# Fitting an antibody to ribosomal protein bS20

A helical surface that mixes alanines with long, charged side chains poses a chemical problem: a binder must fit closely against the small residues while accommodating the charges beside them. The target here is the small ribosomal subunit protein bS20, from the bacterial candidate phyla, and the binder is an antibody Fv.

Target: MPIIKSAIKRAKQNEVRRKQLLPYRTTMKTMIRRIVDLTKAGKQDEAAKHLAETFKAIDTAAKKNIIHPKNAARKKARVARLVANTQ

Starting design: VH: QVQLVQSGGEVKKPGASVKVSCKASGYTSTVFFISWVRQAPGQGLEWMGWIISGVNDTKYAQKVQGRVSMTIDTHTSTANMELRSLRSDDTAVYYCAKGNFGGGSSSSDEGRIVWGQGTTVTVSS VL: DVVMTQSPLSLPVTLGQPASISCRSSQSLLNSYGINYLSWFQQRPGQSPRRLIYKGSNRDSGVPDRFSGSGSGTDFTLKISRVEAEDVGVYYCMQTIQEPLTFGGGTKVEIK

Modelled complex:
Amino acid sequence: MPIIKSAIKRAKQNEVRRKQLLPYRTTMKTMIRRIVDLTKAGKQDEAAKHLAETFKAIDTAAKKNIIHPKNAARKKARVARLVANTQ
Amino acid sequence: QVQLVQSGGEVKKPGASVKVSCKASGYTSTVFFISWVRQAPGQGLEWMGWIISGVNDTKYAQKVQGRVSMTIDTHTSTANMELRSLRSDDTAVYYCAKGNFGGGSSSSDEGRIVWGQGTTVTVSS
Amino acid sequence: DVVMTQSPLSLPVTLGQPASISCRSSQSLLNSYGINYLSWFQQRPGQSPRRLIYKGSNRDSGVPDRFSGSGSGTDFTLKISRVEAEDVGVYYCMQTIQEPLTFGGGTKVEIK
Repeated sequence: MPIIKSAIKRAKQNEVRRKQLLPYRTTMKTMIRRIVDLTKAGKQDEAAKHLAETFKAIDTAAKKNIIHPKNAARKKARVARLVANTQ
Repeated sequence: QVQLVQSGGEVKKPGASVKVSCKASGYTSTVFFISWVRQAPGQGLEWMGWIISGVNDTKYAQKVQGRVSMTIDTHTSTANMELRSLRSDDTAVYYCAKGNFGGGSSSSDEGRIVWGQGTTVTVSS
Repeated sequence: DVVMTQSPLSLPVTLGQPASISCRSSQSLLNSYGINYLSWFQQRPGQSPRRLIYKGSNRDSGVPDRFSGSGSGTDFTLKISRVEAEDVGVYYCMQTIQEPLTFGGGTKVEIK
């Protein structure tokens, strides 16, 4: 019975961890979407005001192991290019 | 208001390197971008590349790829462009510019384009 | 690379008269949302460049209203409604839709 109780404990800890990380994942996605939507609308100066907080949200997601550090670097480069290049 | 002050002109021999500095004064944000544009004597403007502060993300024009490095020191608010393996056709005035060339109104700090005064680099044997 | 072609290369104008500069791109500068990523720059003799127009037709802050940009896709025009002495210099179009960013060859405006 100890093996089954250990598996139940790990499953509960995994669910708690997932719920704790969801706000960070959601915040990152929301911040990126805002940059995308603003640049699509031609509002690059408005998007630029949000760039620093968007970088922070991406870096936080990487620190929490929600995304790999290389993925974080790629996401930051993409949003910066949207603000700078306005495509 | 933000001003960009560039380092002084330089005379170099072929094969040498040059570093042009560009210091921002009057305003410093946590995230900003610097483009480098050069102009050979009697010629038009040529975009060399750009760098974003905070992430040090860079993009270089293919013509200078492999010979150029762009950096930003956020403590001194100074951007640097290093061009290596100089050739006579690198003789030009080198400009730094803060801001977005393609978008944004200059009525906002993020939309305004600010240019340095230019730095003359002469490459001769 | 996107090739930008300006005409004329030299444009002598009479003070107080209109001037018009043409710019053509090798590819469309119009994005999927109807925005033209074309900028116009002015370079007065001995000075750094200055942006006049962004996104095809938007006048930058502090630019006199005698400057206007028009066109779409691959064909663009910068107009000066009444040329003043301070308008002497070289004018460049620049595409900003894709890297590398590229300038036109320039149009030299001078008073005849």

All structures and outcomes here are computed, and none has been tested at the bench. Binder residues are called heavy or light, and numbering runs sequentially along each chain. Each mutant is compared with the baseline, the best design up to that point.

## Mutant 1

Is light Y37M bad news for predicted binding? No, it is neither good nor bad. With either tyrosine or methionine at this CDR-L1 position, the antibody has no reliable placement on the target, so there are no contacts to compare. The starting design remains the baseline.

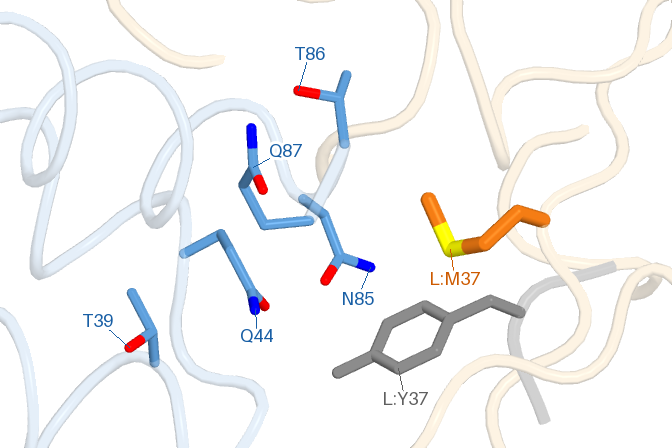
Light Y37M near target Q44, N85 and T86, with the old side chain gray, the new one orange and target residues blue. Each close-up shows one of several predicted models, with close polar atoms joined by dashes; the discussion ignores those that don't recur across predictions.

## Mutant 2

Is heavy G111N + light Q98N predicted to be beneficial, detrimental or neutral? Beneficial. A credible pose appears, with heavy N111 in CDR-H3 resting against target D45, while light N98 in CDR-L3 makes no lasting contact. Replacing glycine may steady the heavy loop, but the two changes cannot be credited separately. Both enter the baseline.

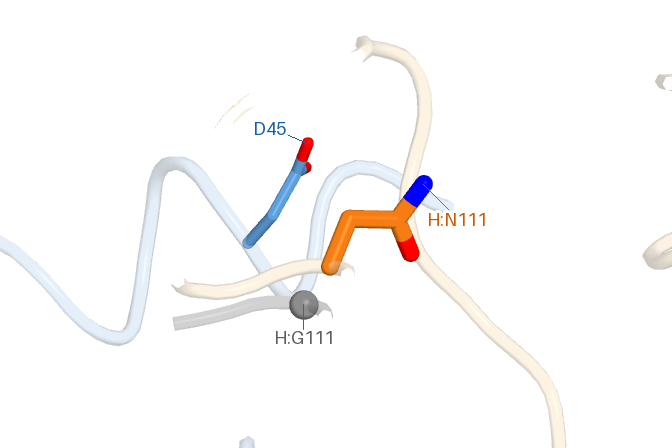
Heavy G111N beside target D45.

## Mutant 3

What happens to predicted binding with heavy V55D + heavy S105K? It is severely impaired, and the pose becomes uncertain. In the baseline, heavy V55 in CDR-H2 lies against target F55, K76 and A77, while heavy S105 in CDR-H3 touches target K43 and hydrogen-bonds to D45. Aspartate may be costly to bury against an aromatic ring, and lysine may be too long to replace serine, despite the acid nearby. Neither is kept.

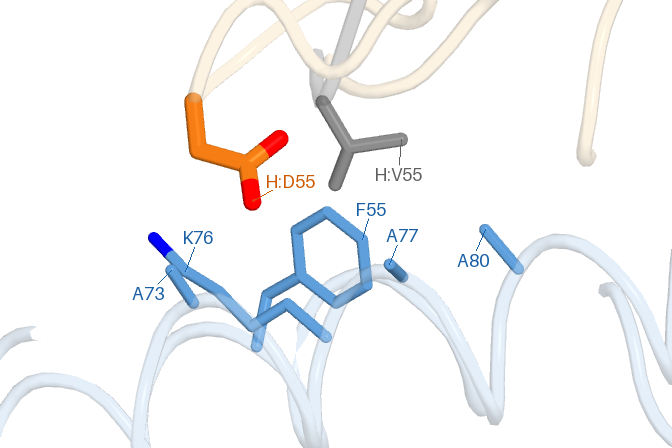
Heavy V55D among target F55, K76 and A77.

## Mutant 4

Does heavy V55Y + light Y37H send predicted binding up, down or nowhere? Far down, with no dependable pose. Tyrosine may crowd the patch that valine fits. Histidine, shorter than light Y37, may miss its hydrogen bond to target Q44 and its contact with N85. The baseline stands.

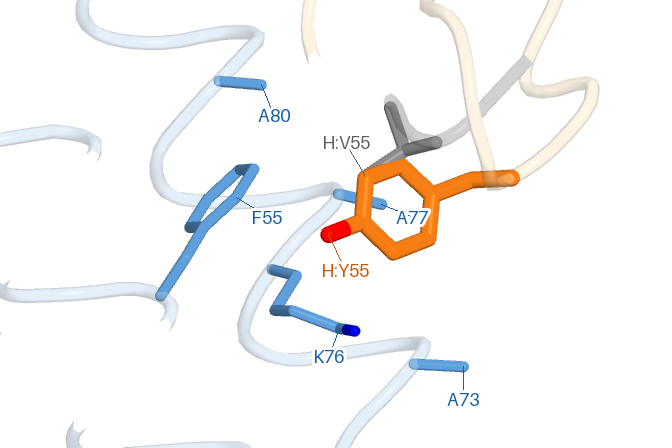
Heavy V55Y facing target F55, K76 and A77.

## Mutant 5

Does heavy S108E + heavy N111S + light Y37R spell trouble for modelled binding? Yes, serious trouble: the antibody loses its defined placement. Heavy S108 in CDR-H3 only grazes target D45 and K49 in the baseline, so glutamate could meet either repulsion or attraction. The other changes replace heavy N111 against target D45 and the light Y37 ring near target Q44 and N85. Any could be responsible, and all are dropped.

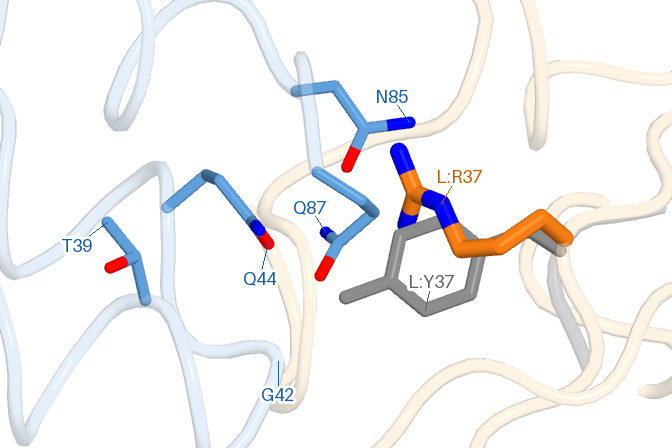
Light Y37R, overlaid on the earlier pose, near target Q44 and N85.

## Mutant 6

Which word fits the prediction for heavy G104D + heavy S108P: beneficial, detrimental or neutral? Detrimental, strongly so, and no clear pose remains. Heavy G104 brushes target G42, Q44 and D45, so aspartate may bring like charges together. Proline at heavy 108, near target D45 and K49, may also distort CDR-H3. The baseline is unchanged.

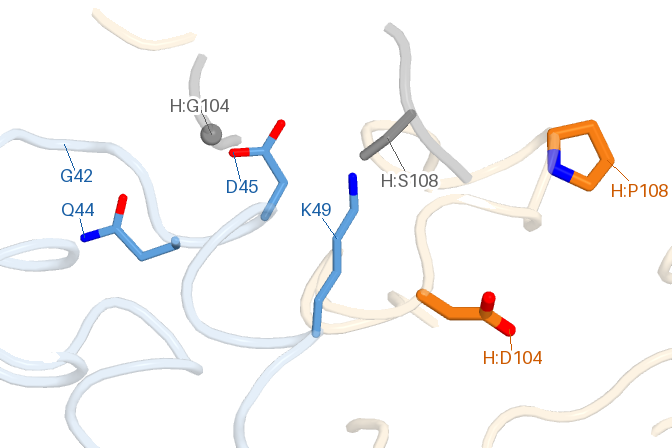
Heavy G104D + heavy S108P, overlaid on the earlier pose, near target G42, Q44, D45 and K49.

## Mutant 7

How is heavy S105N + light I97V expected to affect binding? It impairs it. Heavy N105 keeps a backbone hydrogen bond to target D45 but loses serine's side-chain bond and its contact with target K43. Heavy G104 gains a backbone bond to D45, yet heavy S106 and E110 let go of that residue, and light K55 leaves target G42. Light 97 in CDR-L3 only skims the target's tail in either form. A weakened network around D45 may explain the decline, and both changes are discarded.

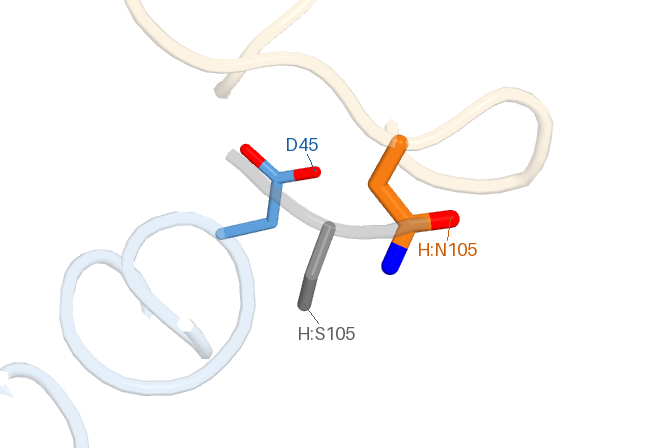
Heavy S105N beside target D45, with the old binder overlaid on the new pose.

## Mutant 8

With heavy F33W + heavy V55R, is predicted binding up, down or flat? Sharply down, without a trustworthy pose. Heavy F33 in CDR-H1 sits against target L51, V83 and A84, where tryptophan may be too broad. Arginine at heavy 55 would put a positive charge near target K76. Neither carries forward.

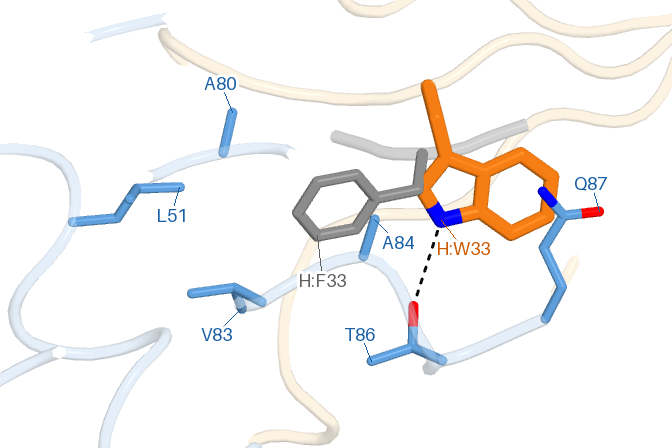
Heavy F33W near target L51, V83 and A84.

## Mutant 9

Is heavy V31I + heavy F33P bad news for computed binding? No, it is good news. In CDR-H1, heavy I31 keeps valine's contacts with target L51 and F55, while heavy P33 retains only target A84. New contacts join heavy I52 to target A84, heavy D57 to target R81 and light T96 to target T86. Trading a large ring for a small one may let neighbours approach, and isoleucine offers more nonpolar surface. The pair joins the baseline.

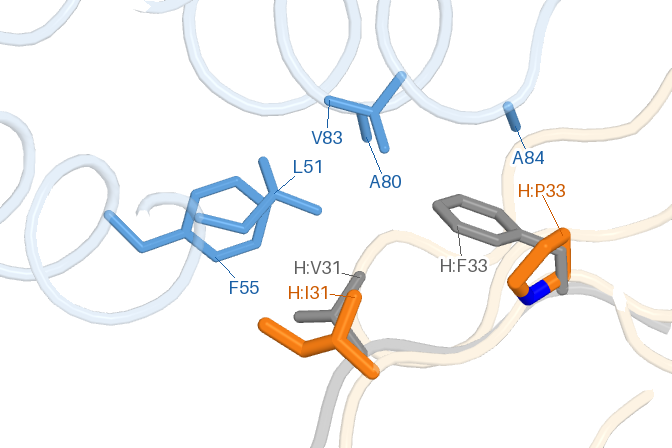
Heavy V31I + heavy F33P against target L51, F55, V83 and A84.

## Mutant 10

Is the forecast for heavy N111G + light Y33F + light Y37L beneficial, detrimental or neutral? Heavily detrimental, with the pose no longer resolved. The baseline has heavy N111 against target D45 and, in CDR-L1, light Y33 against target K40 and light Y37 against target T86. Restored glycine may loosen CDR-H3, while both light positions lose a hydroxyl and one loses its ring. All three are set aside.

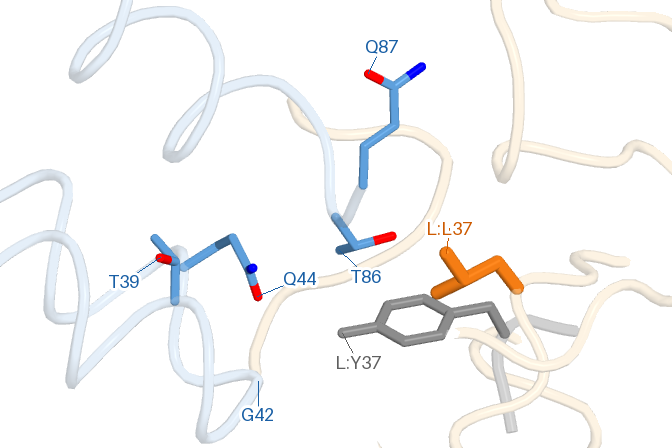
Light Y37L near target Q44, T86 and Q87.

## Mutant 11

What becomes of predicted binding with heavy F101L + light L101R? It weakens. Light R101 in CDR-L3 hydrogen-bonds to the backbone of target A84, where leucine had no stable contact. Heavy 101 in CDR-H3 stays unengaged with either side chain. Meanwhile, heavy S105 loses its contact with target K43 and its side-chain bond to D45, and heavy E110 also leaves D45. These losses may outweigh the new bond. The baseline holds.

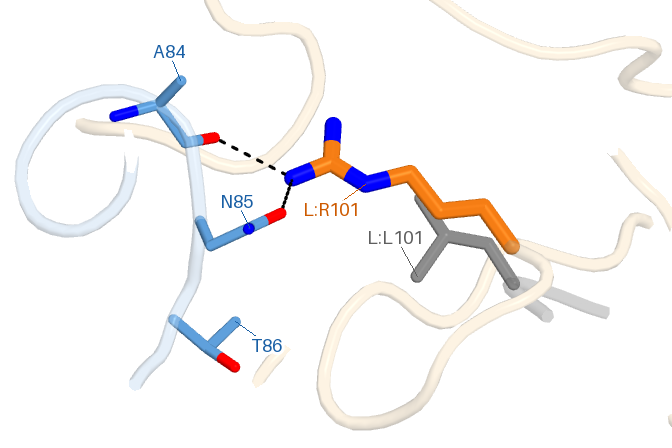
Light L101R near target A84, N85 and T86.

## Mutant 12

Does heavy P33Y + heavy F101L + light L101R move predicted binding up, down or not at all? Up. The pose shifts, and heavy Y33 keeps proline's contact with target A84 while adding a hydrogen bond to Q87. Heavy L101 now nestles against target A80, V83 and A84, and light R101 again bonds to the A84 backbone.

Heavy I31 gains target A52, and heavy D57 gains target A77. Heavy I52 leaves target A84, while heavy N100 trades bonds to the backbone of target V83 and A84 for one to Q87. Only P33Y separates this from mutant 11, so tyrosine makes the difference in this setting, perhaps by favoring a pose that engages the leucine. All three enter the baseline.

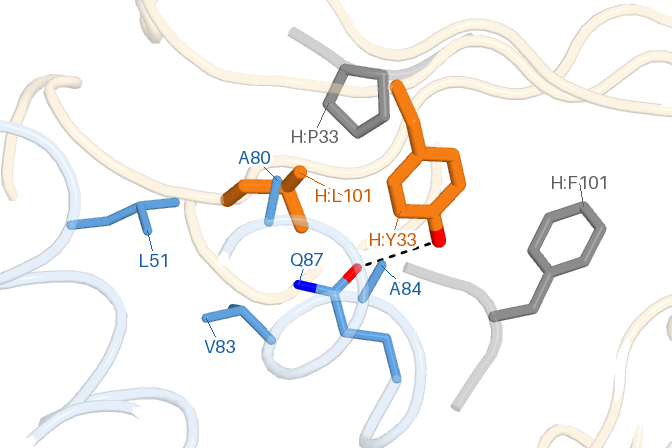
Heavy P33Y + heavy F101L near target A80, V83, A84 and Q87, with the old binder overlaid on the new pose.

## Mutant 13

Is light Y33H + light Y37D + light Y54R expected to hurt binding? Yes, badly. Light H33 bonds to the backbone of target K40 but gives up A41, and light D37 only grazes target N85 and T86, which tyrosine rested against. Framework residue light 54, formerly just brushing target Q44 and T86, forms a salt bridge with D45, and light K55 reaches target T86.

However, heavy N100 loses its bond to target Q87, light N31 loses its bond to target K40, and heavy L101 leaves target A80. The new polar links apparently cannot repay the lost fit, and none of the changes stays.

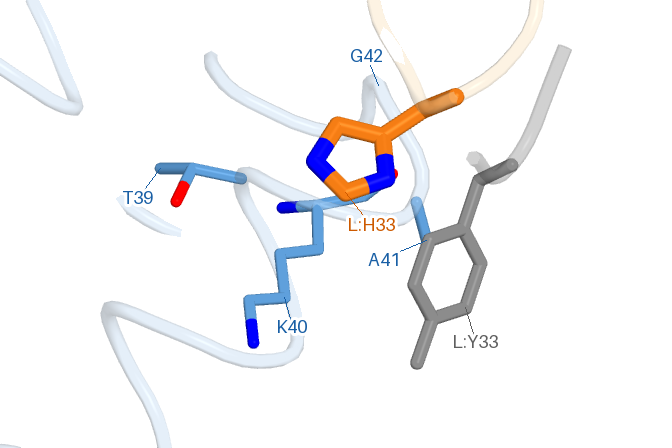
Light Y33H beside target K40 and A41.

## Mutant 14

Does the model make heavy V55W + light I35Q + light Y37W beneficial, detrimental or neutral? Very detrimental, leaving no convincing pose. Tryptophans may overfill the spaces where heavy V55 meets target F55, K76 and A77 and light Y37 meets target N85 and T86. Glutamine also replaces the nonpolar surface that light I35 in CDR-L1 presents to target A41 and G42. The baseline is retained.

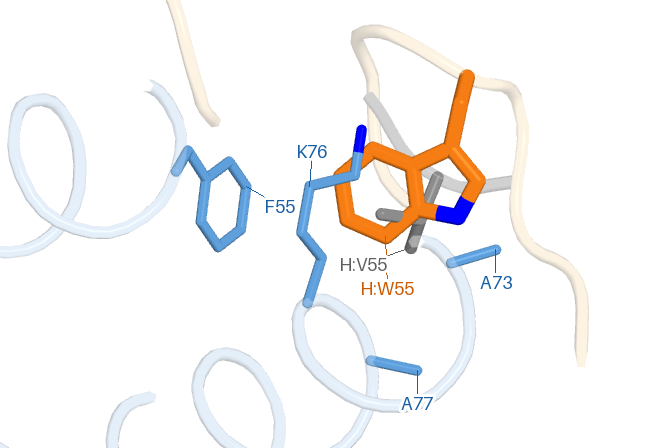
Heavy V55W near target F55, K76 and A77.

## Mutant 15

How does predicted binding respond to light L30V? It improves. Neither leucine nor valine at this CDR-L1 position steadily touches the target, so contacts do not explain the gain, though an effect on loop shape is possible. The change is kept.

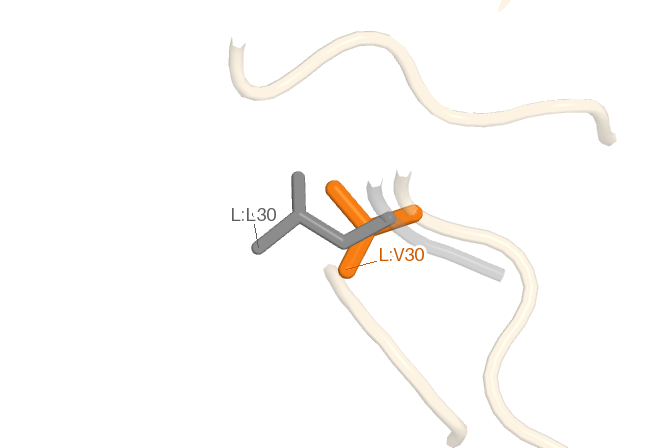
Light L30V, with no target residue close enough to draw.

## What the target wants

Mutant 15 is the best design overall, with a confidently modelled interface and far better predicted binding than the start. It carries heavy V31I + F33Y + F101L + G111N and light L30V + Q98N + L101R.

Final design: VH: QVQLVQSGGEVKKPGASVKVSCKASGYTSTIFYISWVRQAPGQGLEWMGWIISGVNDTKYAQKVQGRVSMTIDTHTSTANMELRSLRSDDTAVYYCAKGNLGGGSSSSDENRIVWGQGTTVTVSS VL: DVVMTQSPLSLPVTLGQPASISCRSSQSLVNSYGINYLSWFQQRPGQSPRRLIYKGSNRDSGVPDRFSGSGSGTDFTLKISRVEAEDVGVYYCMQTINEPRTFGGGTKVEIK

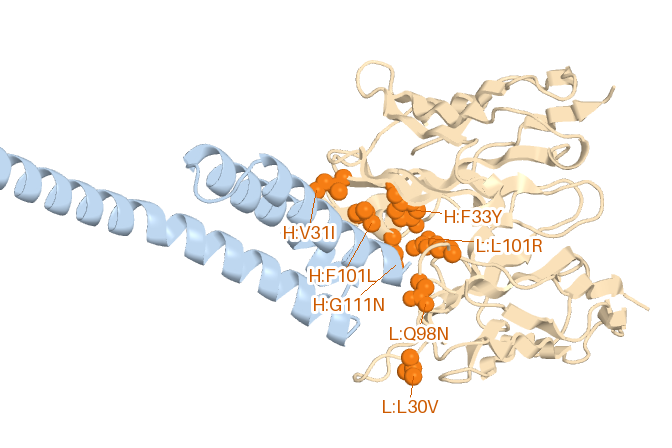
The final complex, with the target pale blue, the binder pale orange and side chains that differ from the start as orange spheres.

The predictions favor medium-sized nonpolar side chains against the target's helices: heavy I31 on L51, A52 and F55, heavy V55 on F55, K76 and A77, and heavy I52 and L101 around A80. Heavy W50 covers target R81 and A84, beside a salt bridge from heavy D57 to R81.

At the target's C-terminal end, they favor rings and hydrogen-bonding groups. Heavy Y33 and the heavy N100 backbone bond to target Q87, light R101 and T96 bond to the backbone of target A84 and N85, and light Y37 lies against target N85 and T86. Around target K40 to Q44, light Y33 and I35 supply close contact, while light N31 and K55 supply hydrogen bonds.

The predictions argue against charged or bulky residues at heavy 55, replacing light Y37 once a pose exists, and disturbing heavy 104 to 108, although each was tried only alongside other changes. They also warn against giving up a close fit to gain a single salt bridge or hydrogen bond.